# Editing an antibody Fv against an ArsR-family regulator

The target is an ArsR-family transcriptional regulator from Phascolarctobacterium.

Target sequence: MTHIHNHALPFPGKDDEKYIQPMADIFKVLSDPTRIRILSLLAHEEMCVTCIADSLGMTHSAISHQLRLLRATNLVKFTKDGKEVIYSLDDSHVLSLFDQALDHVKHKVLQC

Starting Fv, numbered sequentially along each chain: VH: EVQLQQSGPELVKPGASVKVSCKASGYTFTNSSPYWVKQNHGESLEWIAYIYRLASFSFYNQKFQGKATVTLDKSSSTAFMHLNSLTSEDSAVYYCARPRNGKQFWGQGTLVTVSA VL: QAVVTQESALTTSPGETVTLTCRSSTGAVDFFVYTNWVQEKPDHLFSGLIGVGSKRFPGVPARFSGSLTGDKAVLTITGAQTEDEAIYFCALRLIRSRVFGGGTKLTVL

Co-folded model of the target and the binder:
Amino acid sequence: MTHIHNHALPFPGKDDEKYIQPMADIFKVLSDPTRIRILSLLAHEEMCVTCIADSLGMTHSAISHQLRLLRATNLVKFTKDGKEVIYSLDDSHVLSLFDQALDHVKHKVLQC
Amino acid sequence: EVQLQQSGPELVKPGASVKVSCKASGYTFTNSSPYWVKQNHGESLEWIAYIYRLASFSFYNQKFQGKATVTLDKSSSTAFMHLNSLTSEDSAVYYCARPRNGKQFWGQGTLVTVSA
Amino acid sequence: QAVVTQESALTTSPGETVTLTCRSSTGAVDFFVYTNWVQEKPDHLFSGLIGVGSKRFPGVPARFSGSLTGDKAVLTITGAQTEDEAIYFCALRLIRSRVFGGGTKLTVL
């Protein structure tokens, strides 16, 4: 006796446009090593542009450009603290996504 | 100079709760908050929790989940740590420490003594 | 669960250069994980020394320097002074947690 059935096949259509393209945009932005390094710093603490630039050995303008791309996809946000502009991860989902990717990579490296 | 001022020592009975405070002077906790550290009898350090305030979530050391709850009051620039269901193993010195923009500051410590 | 290993004790003399080390059980102290160095002086007086990018915190004497390579963080005191007698903790900062080393007790005789 063979039991074969499909309960929850996804349907392409309107929901693809609503979710798939924004998800693809997120992964496209994440495919850059510099932006990954910025997210890694922000996973540890909130930081201003100058501190991020200093930590990565890059110019303020280069980091500002990268942060603009990350902000456009809701991966980071900022707020003002007096005269300083402080960046952080947008929410805990961004941290979780980063954690899972890192954990997967670490398991592959450690298996050697 | 920026300083972290902690609340005074606590002497409490087993099963009680305590709330330790950490107030910043010289700046505010508007976009970052301290993490909390326990210094044990053997002088070892264990981190307890960290508030990622801008993103509105906190991380806890698994050993302290259910034991510790951390919060932040923006208006007073004061961070709090609540310890519940205290036992003698909770007797320690507790510190708040704040890393921000490559700087790190420590409070003076709060002694918690749990005595029957 | 990461474990951070430090020398338990070191002895030096005034004017000498001393090096303290810090290793992670995961083997990496790169940009996904970074270290802080913290000094504990008598009576539980904690001070930050070295932070992100191995940068000295403002107000920390220039004789303190940090470096970071692969799985090892190093704190160097060039020209140790008697006031440097303290316990030095390295703290490994992971994305969701922080792990302290056991601390190095530095004696300056």

All structures and changes in binding are computational predictions, unconfirmed by measurement.

## Around target His44 and Leu95

Trial 1 makes light Y34R/R93Y. Light Tyr34 rests on target His44, while light Arg93 hydrogen-bonds to that residue's backbone and forms a salt bridge with target Glu45. Following these edits, the complex shows essentially unchanged predicted binding, so the starting design remains the parent sequence. Light Arg34 only grazes target Leu41, but light Tyr93 packs on His44, perhaps making up for the lost contacts.

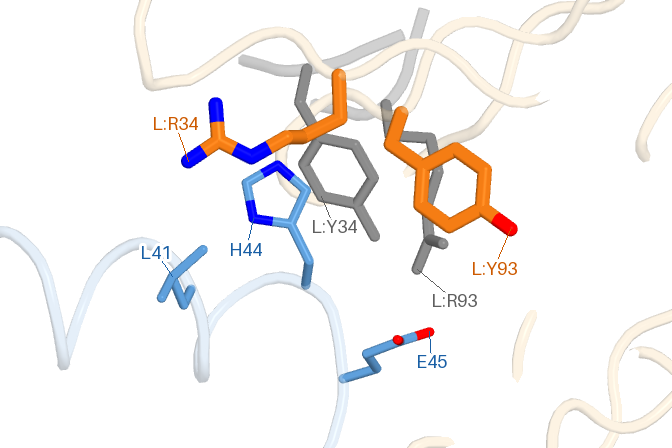
Light Y34R/R93Y beside target Leu41, His44 and Glu45, with old side chains gray, new ones orange and target residues blue, as in all close-ups. The close-ups each come from a single predicted structure, whose polar contacts are dashed; some don't hold up in repeat predictions, and the text doesn't count them.

Trial 2 pairs heavy F57Y with light I95V. Heavy Phe57 lies against target Asp91, Ser92 and Leu95, and light Ile95 against target Ala43 and Phe98. With both in place, the binder is predicted to match the parent sequence, which stays. Heavy Tyr57 keeps target Leu95 and hydrogen-bonds to target Ser96, while the shorter light Val95 hardly reaches target His44 and Phe98. A polar gain may offset looser packing.

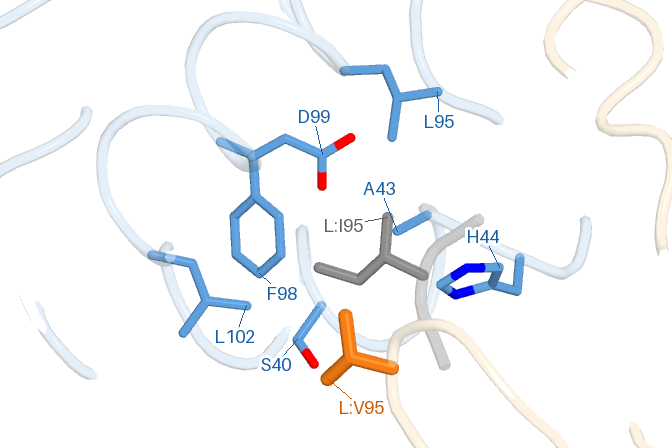
Light I95V near target Ala43, His44, Leu95 and Phe98.

Trial 3 makes heavy Y50F/F59V. Heavy Tyr50 skims target His44, Glu45 and Glu46, and heavy Phe59 packs on target Leu95. Incorporating the pair is not expected to alter affinity, and neither edit is kept. Both new side chains make only faint contact. Nearby, heavy Tyr52 loses some packing and shifts a backbone bond from target Leu42 to Ala43, while heavy Arg53 gains a salt bridge with Glu46, possibly in compensation.

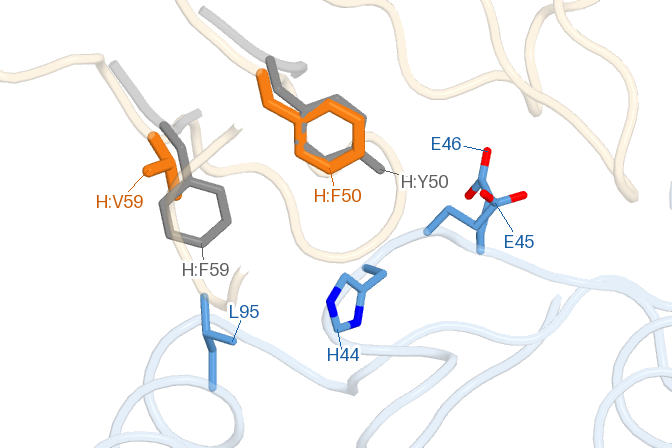
Heavy Y50F/F59V with target His44, Glu45, Glu46 and Leu95.

Trial 4 makes light R98T, at a CDR3 arginine that just brushes target His44. Here the edit keeps predicted binding steady and is not carried forward. Light Thr98 has no lasting contact with the target, suggesting that the arginine adds little in this pose.

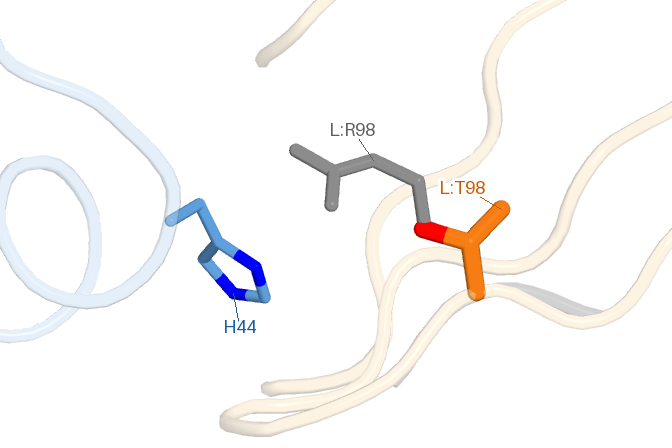
Light R98T next to target His44.

## The heavy-chain loops and light CDR3

Trial 5 makes heavy R100L/N101T in CDR3. Heavy Arg100 forms salt bridges with target Asp81 and Glu84, and heavy Asn101 hydrogen-bonds to Glu84. Versus the parent sequence, this variant is predicted to be an equally good binder, and it is set aside. Heavy Leu100 grazes target Glu45, and heavy Thr101 packs on target Met47 and Cys51. Exposed salt bridges compete with water and often contribute little, so modest packing may be enough to replace them.

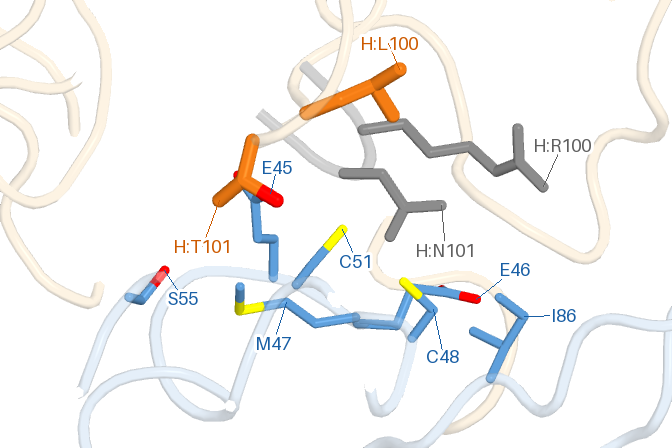
Heavy R100L/N101T near target Glu45, Met47, Cys48 and Cys51.

Trial 6 combines heavy Y50F with light I95Q. Heavy Tyr50 sits loosely by target His44 to Glu46, and light Ile95 packs on target Ala43 and Phe98. If both edits are made, the binder is expected to bind about equally well, so the parent sequence stands. Heavy Phe50 drifts out of contact, and light Gln95 hydrogen-bonds to target Asp103. Heavy Arg100 gains packing on target Asp81, and light Phe31 on target Leu56. These gains may balance the lost isoleucine contacts.

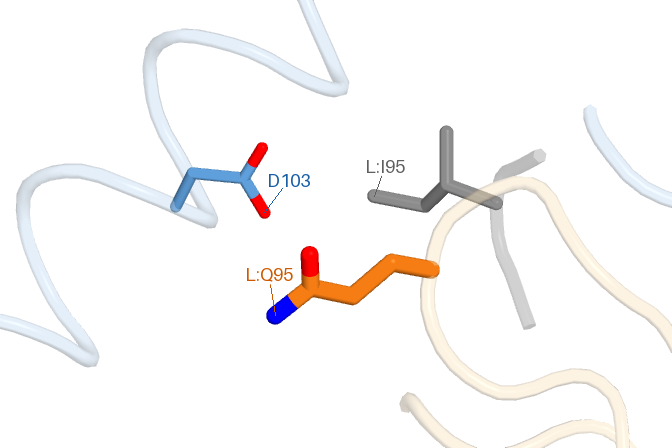
Light I95Q and target Asp103, with the old binder laid onto the new pose.

Trial 7 makes heavy T30Y/Y52W. Heavy Thr30 has no stable contact, whereas heavy Tyr52 hydrogen-bonds to the backbones of target Leu42 and Leu89 and packs on Glu45, Glu46, Ser88 and Leu89. Following these edits, modelled binding is about unchanged, and both are dropped. Heavy Trp52 only skims target Leu42 and Ala43, and heavy Tyr30 brushes target Asp81. New contacts elsewhere may cover the loss: heavy Gly102 bonds to target Glu45, light Tyr34 bonds to the target Leu41 backbone, and light Phe31 reaches target Leu56.

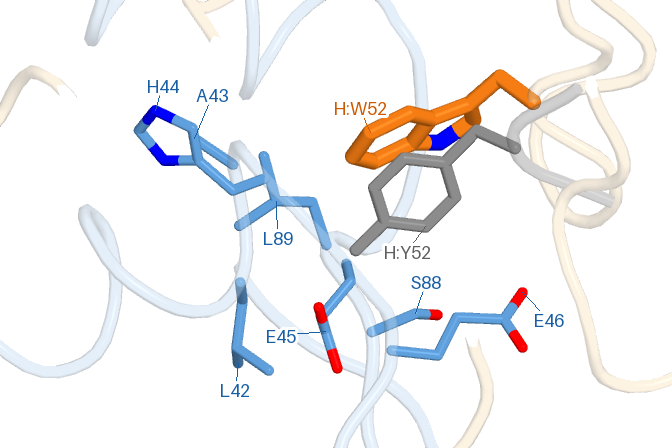
Heavy Y52W among target Leu42, Ala43, Glu45, Glu46, Ser88 and Leu89.

## Light CDR1 and the target helices

Trial 8 makes light Y34P, replacing the tyrosine that rests on target His44. With this edit in place, the binder is predicted to outperform the parent sequence and takes over that role. Light Pro34 still packs on His44. Light Phe31 adds target Leu41 and Leu56, and light Lys55 hydrogen-bonds to the target Asp54 backbone, although light Ile95 leaves target Ala43. Proline restricts the backbone, so it may hold CDR1 in a shape that seats Phe31 more fully.

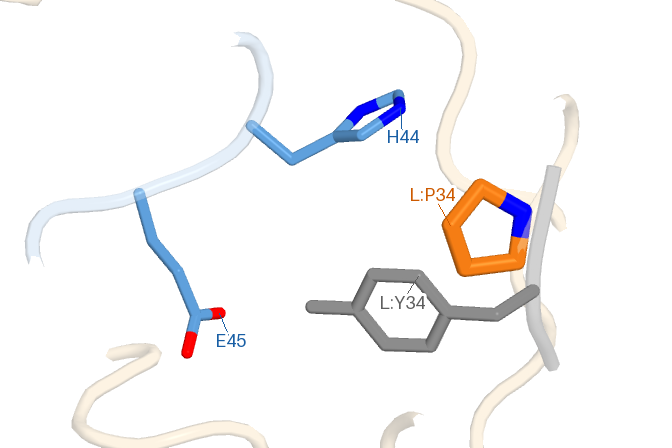
Light Y34P beside target His44 and Glu45.

Trial 9 makes light F31N. In the parent sequence, this ring lies against target Arg37, Ser40, Leu41 and Leu56. Incorporating the edit is predicted to reduce affinity, so light Phe31 stays. The asparagine finds no steady partner. Light Phe32 also loses target Phe98, and light Lys55 and Arg93 lose their bonds to the target backbone. A small amide probably cannot cover the leucines, and the ring may also steady its neighbours.

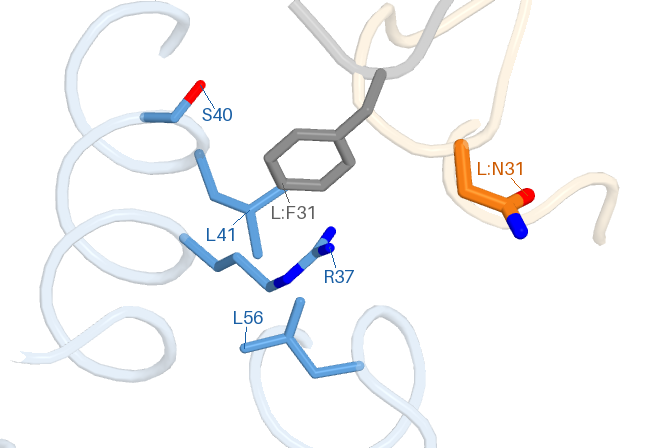
Light F31N facing target Arg37, Ser40, Leu41 and Leu56.

Trial 10 pairs heavy G102S with light I95F. The heavy Gly102 backbone hydrogen-bonds to target Glu45, and light Ile95 now packs on target Leu95, Phe98 and Asp99. Here the pair sharply lowers predicted binding and is discarded. No reliable pose emerges, so contacts cannot explain the result. Serine might distort a turn that needs glycine, or phenylalanine might crowd the target helix, but neither edit is tested alone.

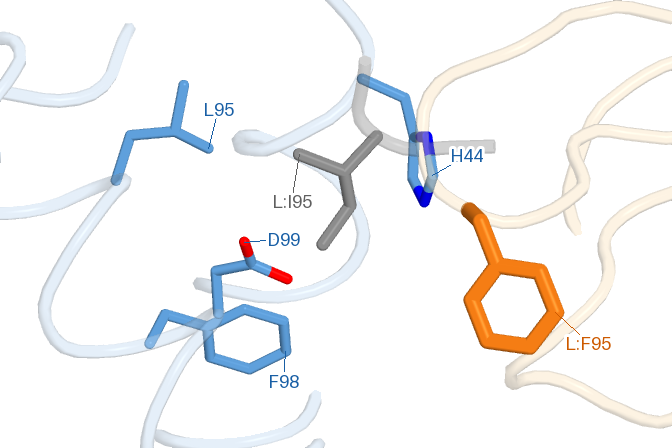
Light I95F near target Leu95, Phe98 and Asp99, with the variant laid onto the parent's pose.

Trial 11 combines heavy N31K with light F32H. Heavy Asn31 hydrogen-bonds to target Glu46 and Ser88, and light Phe32 packs on target Ser40, Phe98 and Leu102. Versus the parent sequence, this variant is predicted to be a far weaker binder and is not kept. Its placement is too uncertain to read contacts from. Histidine may be too polar for that hydrophobic patch, though the long, charged lysine could equally be responsible.

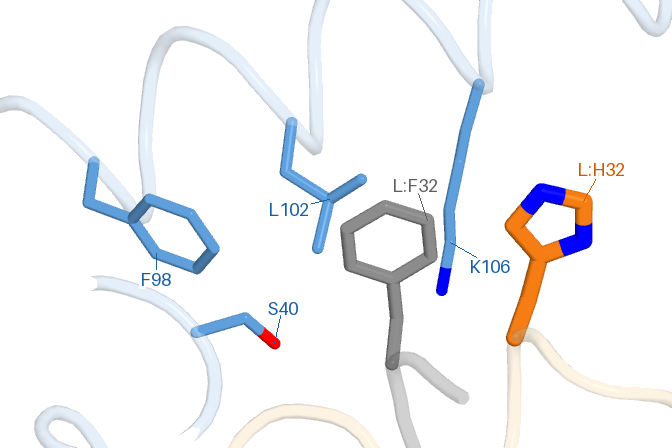
Light F32H near target Ser40, Phe98, Leu102 and Lys106, with the variant laid onto the parent's pose.

## The target's Glu45 loop, strands and nearby helix

Trial 12 makes heavy L54M/P99R. Heavy Leu54 currently packs on target Leu89 and Asp91, and heavy Pro99 on target Glu45. If both edits are made, the binder is expected to bind better, and this variant becomes the parent sequence. Heavy Met54 lies across target Glu46, Phe78, Thr79, Ile86 and Ser88, with its backbone bonded to target Lys77. Heavy Arg99 forms a salt bridge with Glu45. Light Arg96 gains a bond to target Ser96, while light Lys55 loses its bond to target Asp54. A flexible side chain fitting the strands and a charge matching Glu45 are both plausible causes.

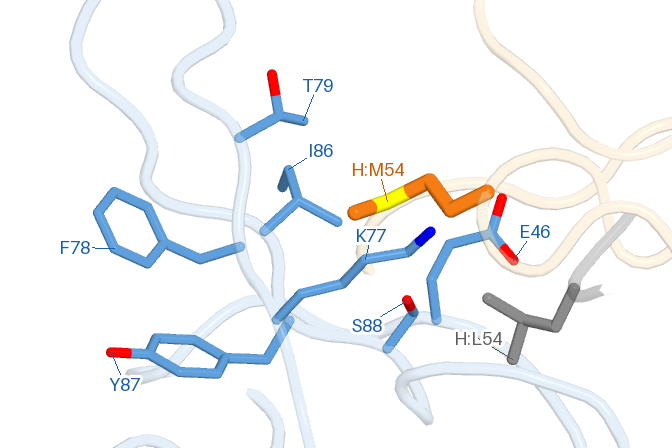
Heavy L54M with target Glu46, Lys77, Phe78, Thr79, Ile86 and Ser88, the old binder laid onto the new pose.

Trial 13 pairs heavy Y52F with light V52G. Heavy Tyr52 bonds to the target Leu42 and Leu89 backbones and packs on Glu45, Glu46 and Ser88. Light Val52 brushes target Leu41, Glu45, Met47 and Ser55. Following these edits, the complex shows impaired predicted binding, and the parent sequence is retained. Heavy Phe52 packs on target His44 and Glu45 without the hydrogen bonds, and light Gly52 loses contact. The missing hydroxyl may matter, but tryptophan was tolerated in trial 7, and the glycine could contribute.

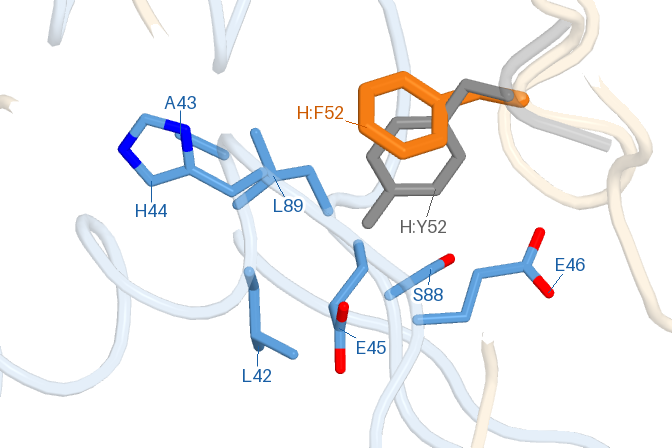
Heavy Y52F near target Leu42, His44, Glu45 and Leu89.

Trial 14 combines heavy R100Y with light R96V. Heavy Arg100 forms a salt bridge with target Asp81, while light Arg96 forms one with target Asp99 and hydrogen-bonds to target Ser96. With both edits in place, the binder is predicted to underperform the parent sequence by a wide margin, so both arginines stay. Heavy Tyr100 still engages Asp81 through packing and a hydrogen bond, but light Val96 merely grazes target Leu95. Since heavy Arg100 was replaceable in trial 5, losing light Arg96 is the likelier cause, though it is not isolated.

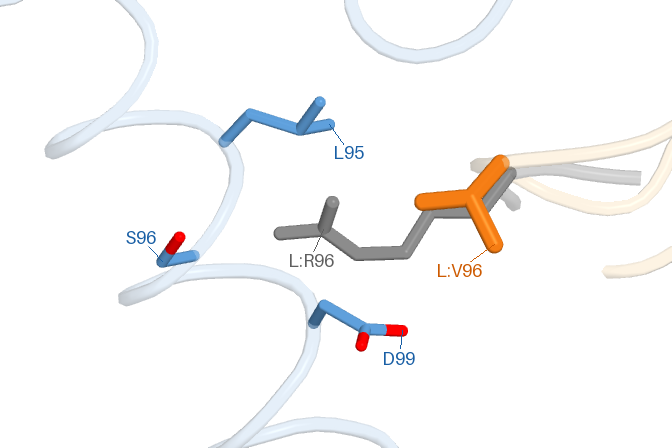
Light R96V beside target Leu95, Ser96 and Asp99.

Trial 15 pairs heavy N101S with light L94Y. Heavy Asn101 packs on target Cys48 and hydrogen-bonds to target Glu84, and light Leu94 skims target His44. Incorporating the pair is predicted to boost affinity, making this the new parent sequence. Heavy Ser101 packs on target Met47 and Cys48 and bonds to the Cys48 backbone, while light Tyr94 remains peripheral. Heavy Arg100 gains packing on target Ile86, and light Val52 on Met47. The smaller serine may let heavy CDR3 settle closer, but a contribution from the tyrosine cannot be excluded.

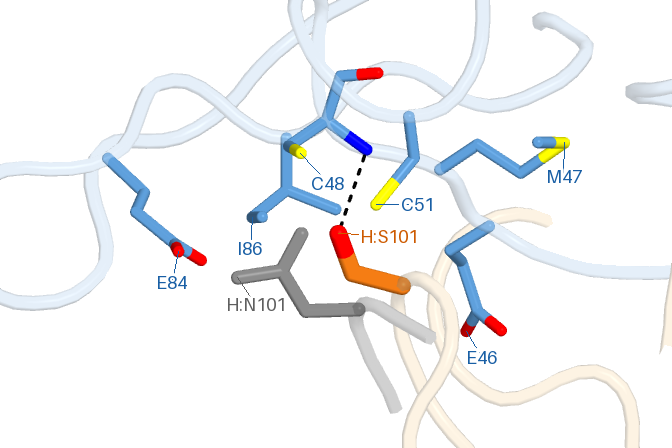
Heavy N101S near target Met47, Cys48, Glu84 and Ile86.

Trial 16 makes heavy Y52Q alone. The tyrosine now bonds to the backbones of target Leu42, Glu45 and Leu89 and packs on Glu45, Glu46 and Ser88. Here the edit lowers predicted binding and is dropped. Heavy Gln52 only brushes Leu42, Glu45 and Glu46. Light Phe32 gains a bond to target His44, but heavy Arg100, light Val52 and light Ile95 all lose packing. In this setting, the flexible amide seems a poor substitute for a rigid ring that both packs and hydrogen-bonds.

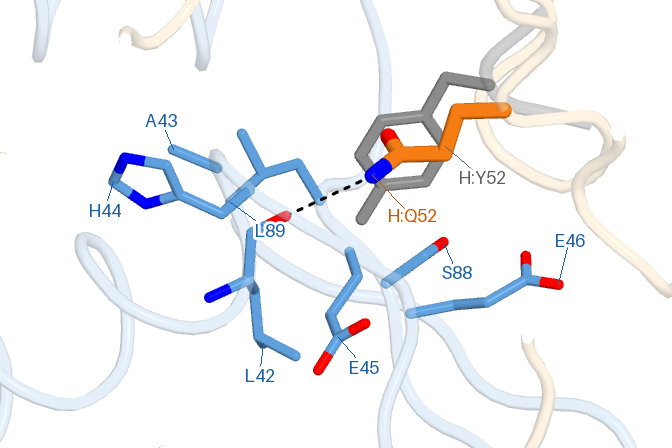
Heavy Y52Q among target Leu42, Glu45, Glu46, Ser88 and Leu89.

Trial 17 joins heavy Y52Q with light R98V. Heavy Tyr52 starts with the same contacts, and light Arg98 by now bonds to the target His44 backbone. Versus the parent sequence, this variant is predicted to be an equally good binder, and it is not adopted. Heavy Gln52 bonds to the target Leu42 backbone and packs on Glu46, while light Val98 makes no stable contact. Light Arg93 loses its salt bridge with target Glu45, which instead bonds to the heavy Ser101 and Gly102 backbones. The valine appears to offset the glutamine's predicted cost, perhaps by allowing this rearrangement.

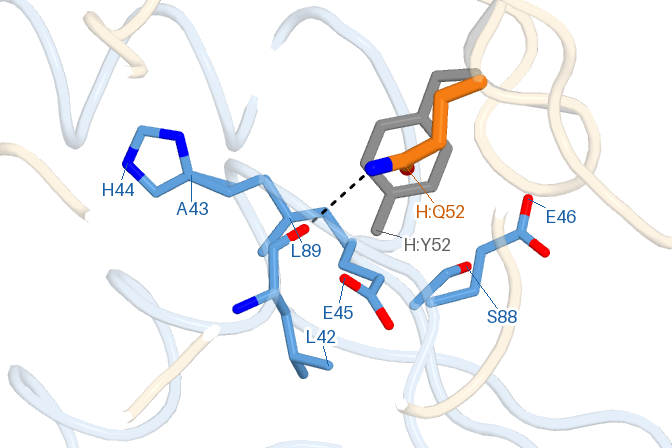
Heavy Y52Q, in the variant also carrying light R98V, near target Leu42, Glu45 and Glu46.

## The whole interface

The best design comes from trial 15 and carries heavy L54M/P99R/N101S and light Y34P/L94Y. It is predicted to bind far better than the starting design, with moderate confidence in the modelled interface.

Final sequence: VH: EVQLQQSGPELVKPGASVKVSCKASGYTFTNSSPYWVKQNHGESLEWIAYIYRMASFSFYNQKFQGKATVTLDKSSSTAFMHLNSLTSEDSAVYYCARRRSGKQFWGQGTLVTVSA VL: QAVVTQESALTTSPGETVTLTCRSSTGAVDFFVPTNWVQEKPDHLFSGLIGVGSKRFPGVPARFSGSLTGDKAVLTITGAQTEDEAIYFCALRYIRSRVFGGGTKLTVL

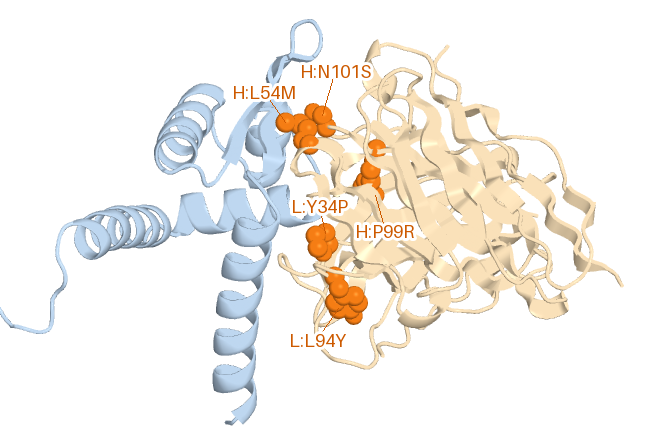
The final complex, with the target pale blue, the binder pale orange and side chains that differ from the start as orange spheres.

## What the target wants

On the target helices, the predictions favor hydrophobic cover: an aromatic ring at light 31 against target Leu41 and Leu56, and another at light 32 against target Phe98 and Leu102. Proline at light 34 seems to support this arrangement. Heavy Phe57 and light Ile95 cover target Leu95, though both positions tolerated some change in the starting design.

Around the target's loop and strands, the predictions favor tyrosine at heavy 52 to satisfy backbone groups, although other edits can compensate for its loss. They also favor methionine at heavy 54 on the strands, arginine at heavy 99 against target Glu45, a small serine at heavy 101 by target Cys48, and arginine at light 96 against target Asp99. Support for these comes from paired edits, so their individual shares are uncertain.

The changes to avoid are a small polar residue at light 31 and heavy Y52Q on its own. The predictions also disfavor heavy Y52F with light V52G and, most strongly, heavy G102S with light I95F, heavy N31K with light F32H, and heavy R100Y with light R96V.